W171 is the lone tryptophan in this site on a P-loop containing nucleoside triphosphate hydrolase protein from Dothideomycetes. It lies on a strand among hydrophobic side chains, with charged residues around the rim. All structures and binding effects here come from computation, and none is measured.

Target sequence: MEQRVADNYANLSKQKTGRDSPVEERPQHKHRYMIAIAGGPGSGKSTIAGDISERIRKDHKLSCSVVSVEGFMLPKADLDKMDDPEKAHARRGAEWTFDGKAMVDFIRRCRHQTEMEKQIRAPDFDEEAMDPHPHGEIVDVETQVLIFEGIYLLSDTEPWEEIQELVDDKWFVHVKPGLSRKRVAERRQNKGIEKDLDKCYQQYDESDGKNNAFITEHLGKVDLIIENNDEKGLHEPEK

Starting minibinder: MRSLIIRARRLTPPRLSLIELLIAAFLDRSGPDEFYVYVTDPDDDDDDPEPYPVVVEFDREDDGYTVRFRRRR

The two are predicted to dock like this:
């Protein structure tokens, strides 16, 4: 059973058997497989990215790294410099509160990574500081699978639309708007960010809900849609 | 029945194997449920053609699930 799974993944990594090349039997450089996973707030995209990366490493013995768009959020200090800082902080998570160009440039670096740049360091998000940190995940040149996950990775707006030509697979995790609202609001309450559930819903409507609307309105090309709408599973603990 | 539904534009060999891993990961988390995969013909961009029916078969192993796609005719 494990051997069959490995054989299936070998077919994913390279076109096996019977493929003739004009240049006989030259070793082909392994192709890095890059996946963009997008989805709105409450979609479960981060959990899916983590789960699939673990399975790629464990079951198929391939090296795999996950890079989150959260490391590319504009720092709080930059939000303070905007025309309306109070609005910028209230709308943190909106498309314009991310350094989309930096994210696109990073993905491009990963697409063209060579031995001349053996390691590329991604920024990460510091949960304690609630701000980006420059010393996150390291992408080694030998990493075989890269997963990028983020809300706007498949948006058809500038600069995000460039990502569609840089990755090998484009995944969208879809969740019904009402379910997204419930999941996000309850998560904020359960984490103690806001004790009043009605306020949690209001906070969603004022920001995350608008971010979902933006994603729906500007969704580009998608190769795979995951419908994560288990209404009966809404009470599952986060851990 | 869990509501995990997977729609794929094309079932290329790499995408098929990744979907198998995705379903296996969900089974590890949620237990066995029926999953549906719908394939849209790449020549029908904006119109949703009748999806190709696929059946997901899975077996429970000692350390997880093994998933295999089977096309239904």
């Amino acid at each position: 059973m494990e051997q069959r799974v490995a054989d299936n993944y070998a077919n994913l990594s390279k076109q096996k058997t019977g493929r003739d090349s004009p240049v006989e039997e030259r070793p082909q450089h392994k192709h890095r497989y890059m996946i963009a996973i997008a989805g709105g707030p409450g979609s479960g995209k981060s959990t899916i990215a983590g789960d699939i990366s673990e399975r790629i490493r464990k079951d198929h013995k391939l090296s795999c790294s996950v890079v989150s768009v959260e490391g590319f959020m504009l720092p709080k200090a930059d939000l303070d410099k905007m025309d309306d800082p109070e609005k910028a902080h209230a709308r943190r998570g909106a498309e314009w509160t991310f350094d989309g160009k930096a994210m696109v440039d990073f993905i491009r670096r990963c697409r063209h990574q060579t031995e001349m740049e053996k390691q590329i360091r991604a920024p990460d998000f510091d949960e304690e500081a609630m701000d980006p940190h420059p010393h996150g995940e390291i992408v080694d040149v030998e990493t075989q699978v890269l997963i990028f996950e983020g809300i706007y990775l498949l948006s058809d707006t500038e600069p995000w639309e460039e990502i569609q030509e840089l990755v090998d697979d484009k995944w969208f995790v879809h969740v019904k708007p009402g379910l997204s609202r419930k999941r996000v609001a309850e998560r904020r309450q359960n984490k103690g960010i806001e004790k009043d559930l009605d306020k949690c819903y209001q906070q969603y409507d004022e920001s995350d809900g608008k971010n979902n609307a933006f994603i729906t309105e500007h969704l580009g090309k998608v190769d795979l849609i995951i419908e994560n709408n288990d209404e009966k599973g809404l009470h599952e603990p986060e851990k | 029945m869990r509501s995990l539904i997977i729609r794929a534009r094309r079932l290329t060999p790499p995408r098929l194997s990744l979907i198998e891993l995705l379903i296996a990961a969900f089974l590890d988390r949620s237990g066995p449920d029926e999953f549906y995969v719908y394939v849209t013909d790449p020549d029908d961009d904006d119109d949703d053609p009748e999806p190709y029916p696929v059946v997901v078969e899975f077996d429970r192993e000692d350390d997880g699930y093994t998933v295999r796609f089977r096309r239904r005719r």

The binder lays its first helix across the site and pairs its first strand with a target strand. Each mutant makes one change to the template, the best design so far.

## I5V

Binder I5, on the first strand, pairs its backbone with target E227 and packs against it. With I5V, the complex is predicted to form more readily. Valine keeps the same contacts, so they do not explain the gain. This mutant becomes the template.

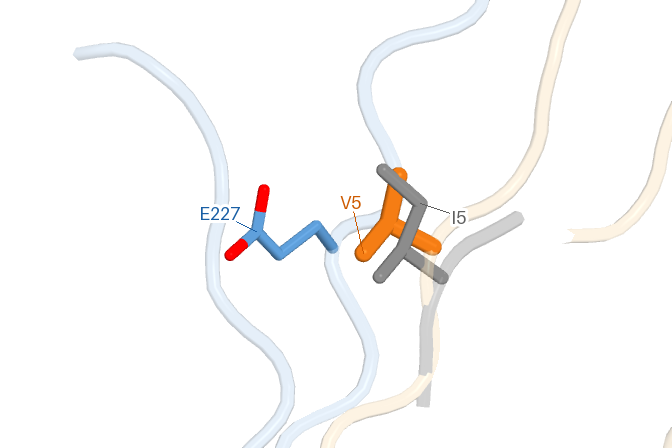
I5V beside target E227, with the old side chain gray, the new one orange and target residues blue. Each close-up shows one of several predicted models, with close polar atoms joined by dashes; the text goes by what most predictions agree on, which may be fewer bonds.

## A25Y

Binder A25, on the helix, rests against target D51. The A25Y mutant seems, in the model, to bind less strongly than the template. Tyrosine reaches target T47 and I48 as well, and binder F26 meets I226, but binder A24 leaves target R55. The large ring may disturb how the helix sits.

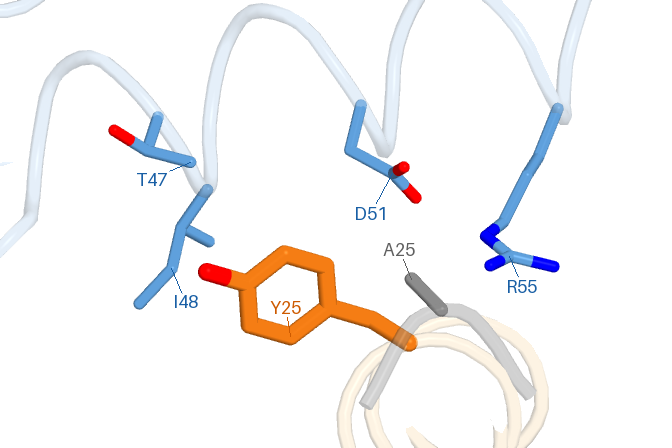
A25Y with target T47, I48, D51 and R55.

## L22Q

Binder L22 packs from the helix onto target I52 and I226. Once L22Q is made, the binder is expected to hold the target far more loosely. No reliable pose emerges, probably because a polar amide is a poor partner for these isoleucines.

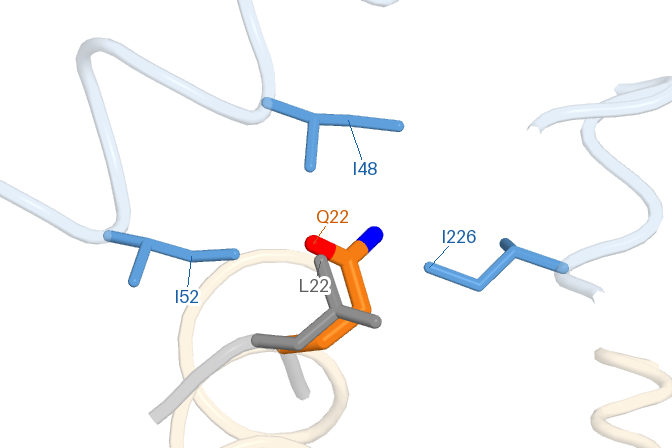
L22Q with target I48, I52 and I226.

## R15K

Binder R15, early in the helix, forms salt bridges with target D169 and D223 and lies against L224. Built from the template, R15K is predicted to be much the weaker binder. Lysine keeps only the D169 bridge, and binder L18 loses target I56. Charge alone seems insufficient: arginine's broad guanidinium group may be needed to span the aspartates.

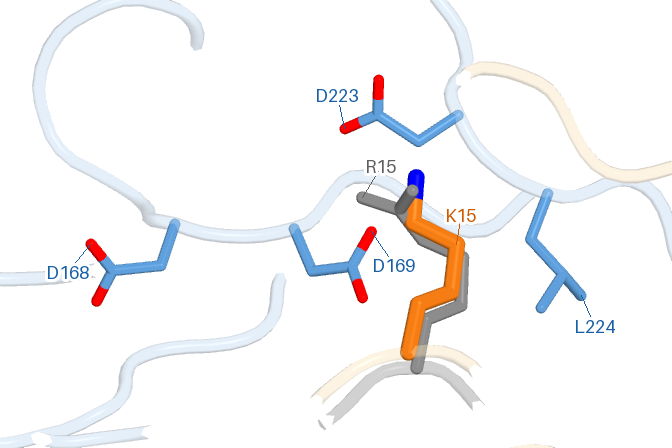
R15K with target D168, D169, D223 and L224.

## E20D

Binder E20 is on the helix but has no lasting contact with the target. After E20D, the computed affinity is far lower. The model cannot place this mutant with confidence. The contacts offer no explanation, though aspartate is generally less comfortable in a helix than glutamate.

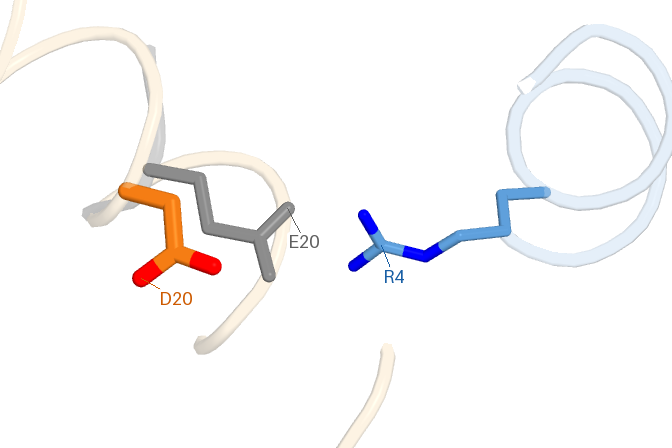
E20D, laid onto the template's pose, with target R4.

## L21I

Binder L21, on the helix, touches target R55, I56, D59 and H60. In this binder, L21I leaves predicted binding about the same. Isoleucine keeps R55 and trades the others for Y9 and I52, suggesting that either hydrophobic shape can find partners here. The template keeps leucine.

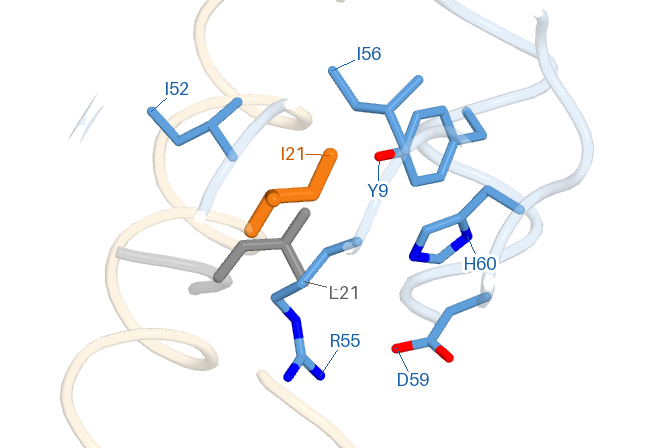
L21I with target Y9, I52, R55, I56, D59 and H60.

## V67F

Binder V67, on the fourth strand, makes no steady contact with the target. If the binder takes V67F, the complex is expected to form more readily. Phenylalanine only grazes target M1, and binder R2 loses its salt bridge to D230, so the gain may instead come from packing within the binder. The change is carried forward.

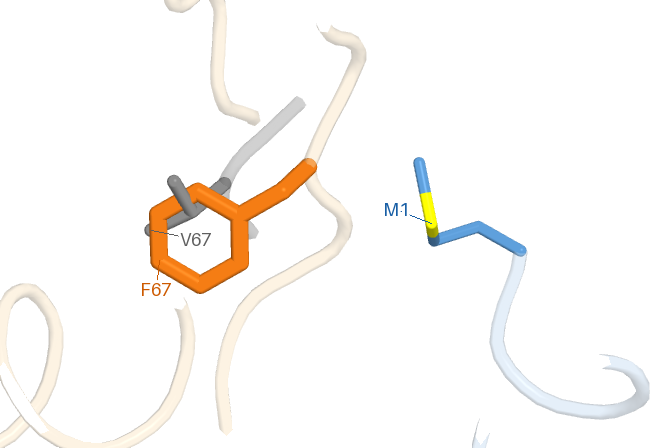
V67F with target M1.

## F26Y

Binder F26, late in the helix, packs against target I48 and N228. The modelled F26Y mutant appears to bind more strongly than the template. Tyrosine hydrogen-bonds to N228, and binder R2 regains D230, although binder P14 and S17 lose contacts with target L12 and N8. The added hydroxyl plausibly suits this polar edge of the site. F26Y joins the template.

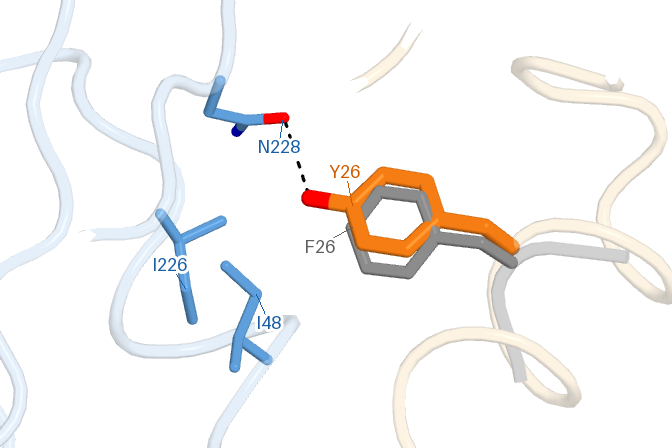
F26Y with target I48, I226 and N228.

## P14I

Binder P14, near the start of the helix, sits against target N8 and Y33. With P14I in place, the binder is predicted to bind about as before. Isoleucine covers the same residues, while the backbone of binder P13 and binder S17 gain hydrogen bonds to N8. Either nonpolar residue seems adequate, and proline stays.

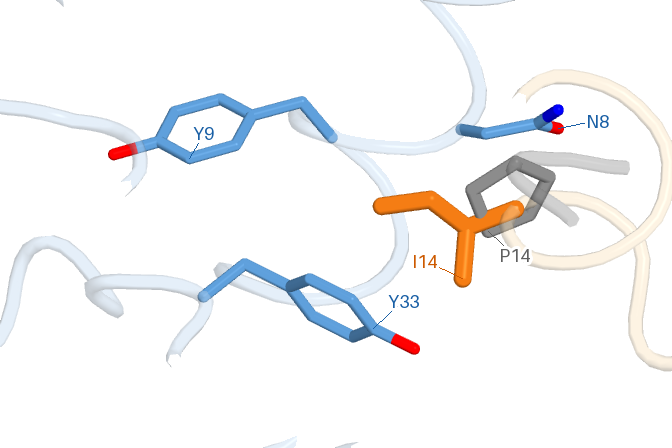
P14I with target N8, Y9 and Y33.

## L18F

Binder L18 reaches from the helix into the pocket of target Y33, I35, I56 and W171. Compared with the template, L18F is computed to be the weaker binder. Phenylalanine touches the same residues, so the contacts give no clear cause. A rigid ring may fit the pocket less snugly than leucine.

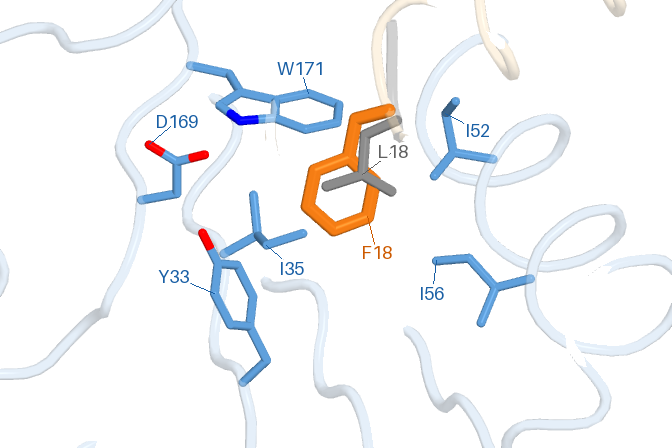
L18F with target Y33, I35, I52, I56, D169 and W171.

## S3T

Binder S3, on the first strand, has no consistent target partner. After S3T, the predicted affinity is lower. Threonine just brushes target E227 and D230, which does not account for the loss.

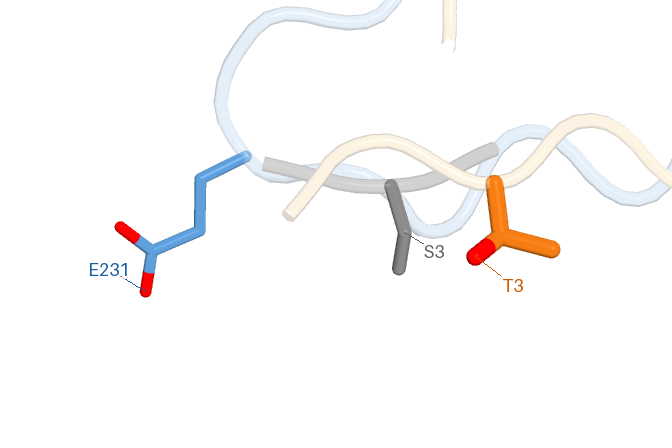
S3T with target E231.

## V39I

Binder V39, on the second strand, makes no sustained contact with the target. In the model, V39I sharply reduces binding. Isoleucine does not engage the target either, so its extra carbon may strain the binder's own fold.

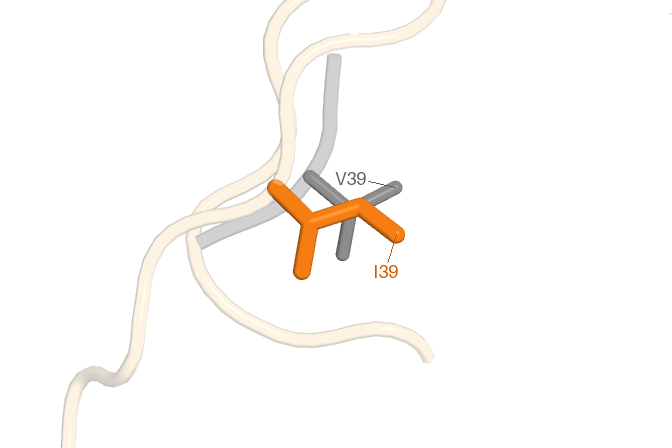
V39I, with no target residue close enough to be drawn.

## L22A

In the current template, binder L22 packs against target I48, I52 and I226. With L22A, the complex is predicted to form far less readily. The pose shifts, and alanine touches I52 and W171, while binder L18 loses I56 and binder Y26 loses its hydrogen bond to N228. Taken with L22Q, this suggests that the position needs both bulk and hydrophobicity.

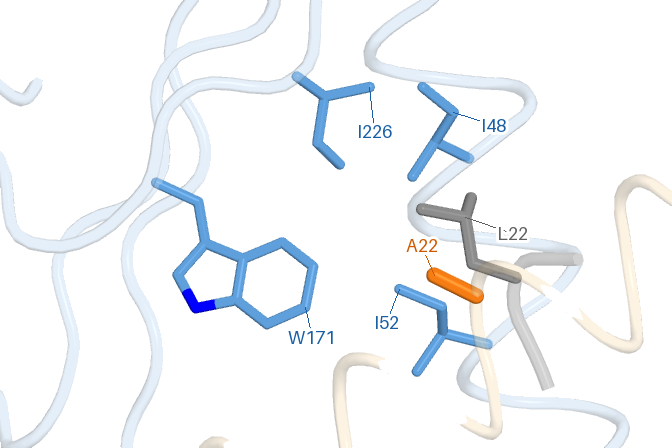
L22A with target I48, I52, W171 and I226.

## R7W

Binder R7, on the first strand, pairs its backbone with target I225 and forms a salt bridge to E227. The R7W mutant seems to bind about as strongly as the template in the prediction. In a shifted pose, tryptophan keeps the backbone pairing and packs on I225, which may offset the lost salt bridges from this position and from binder R2. Arginine is retained.

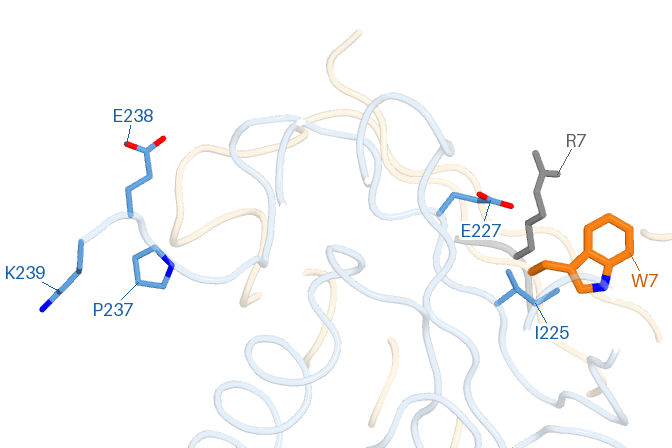
R7W with target I225, E227, P237, E238 and K239.

## R15N

Binder R15 still bridges target D169 and D223 and packs on L224. Once R15N is introduced, the binder is expected to bind much more loosely. The pose moves, and asparagine makes only glancing contact with D169 and L224. Short and neutral, it appears, like lysine, unable to tie the aspartates together.

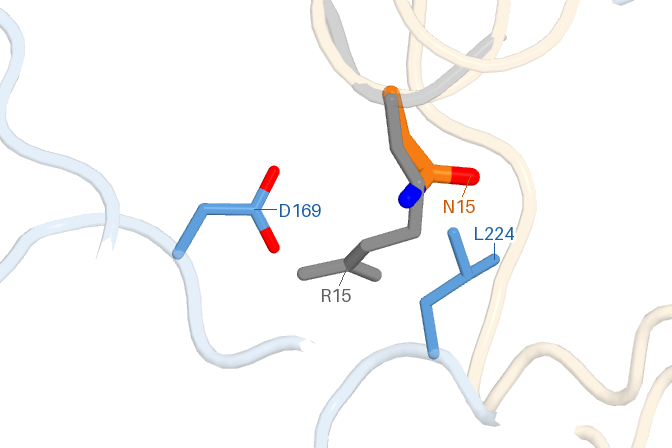
R15N with target D169 and L224, the old binder laid onto the new pose.

## V5D

Binder V5 pairs with and packs against target E227. The V5D mutant is predicted to be neither clearly stronger nor weaker than the template. Aspartate keeps both interactions, though the pose shifts and binder R15 and A25 lose packing on L224 and D51. The pairing uses the backbone, which may be why even an acid beside E227 is tolerated. Valine stays.

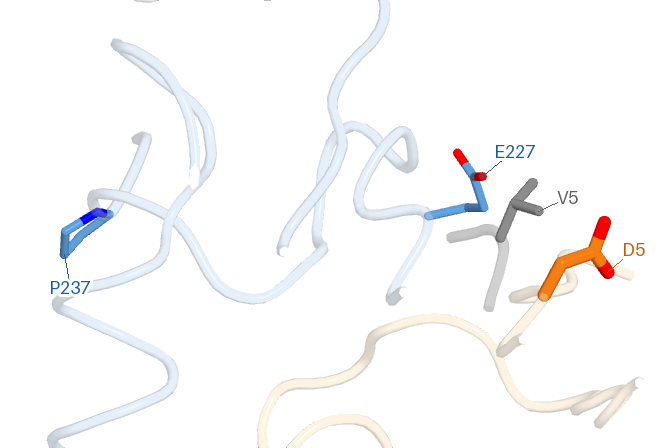
V5D with target E227 and P237.

## What the target wants

The best design combines I5V, V67F and F26Y. It is predicted to bind far better than the start, through a confidently modelled interface.

Final sequence: MRSLVIRARRLTPPRLSLIELLIAAYLDRSGPDEFYVYVTDPDDDDDDPEPYPVVVEFDREDDGYTFRFRRRR

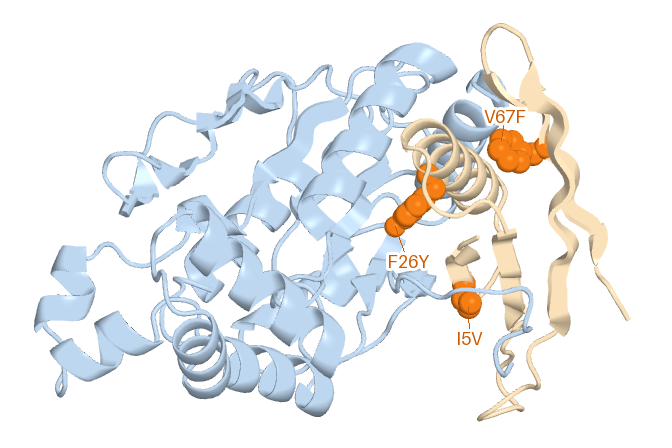
The final complex, with the target pale blue, the binder pale orange and the changed side chains as orange spheres.

The predictions favor a helix anchored by leucine at binder position 18, against target W171 and its neighbors, and at 22, against I48, I52 and I226. They favor arginine at 15 to bridge target D169 and D223, a small residue at 25, and tyrosine at 26 to hydrogen-bond with N228. Binder D28 and R29 add salt bridges to target R55 and D51, though neither is varied here.

Along the first strand, binder positions 5, 7 and 9 pair with the backbone of target E227, I225 and D223. Valine is preferred to isoleucine at 5, but there is latitude there and at 7, as there is at helix positions 14 and 21. Phenylalanine is favored at 67 despite little target contact.

The predictions argue against a small or polar residue at 22, an aromatic ring at 18 or 25, and lysine or asparagine at 15. They also disfavor S3T, E20D and V39I, so a conservative change at a position without steady target contact cannot be assumed harmless.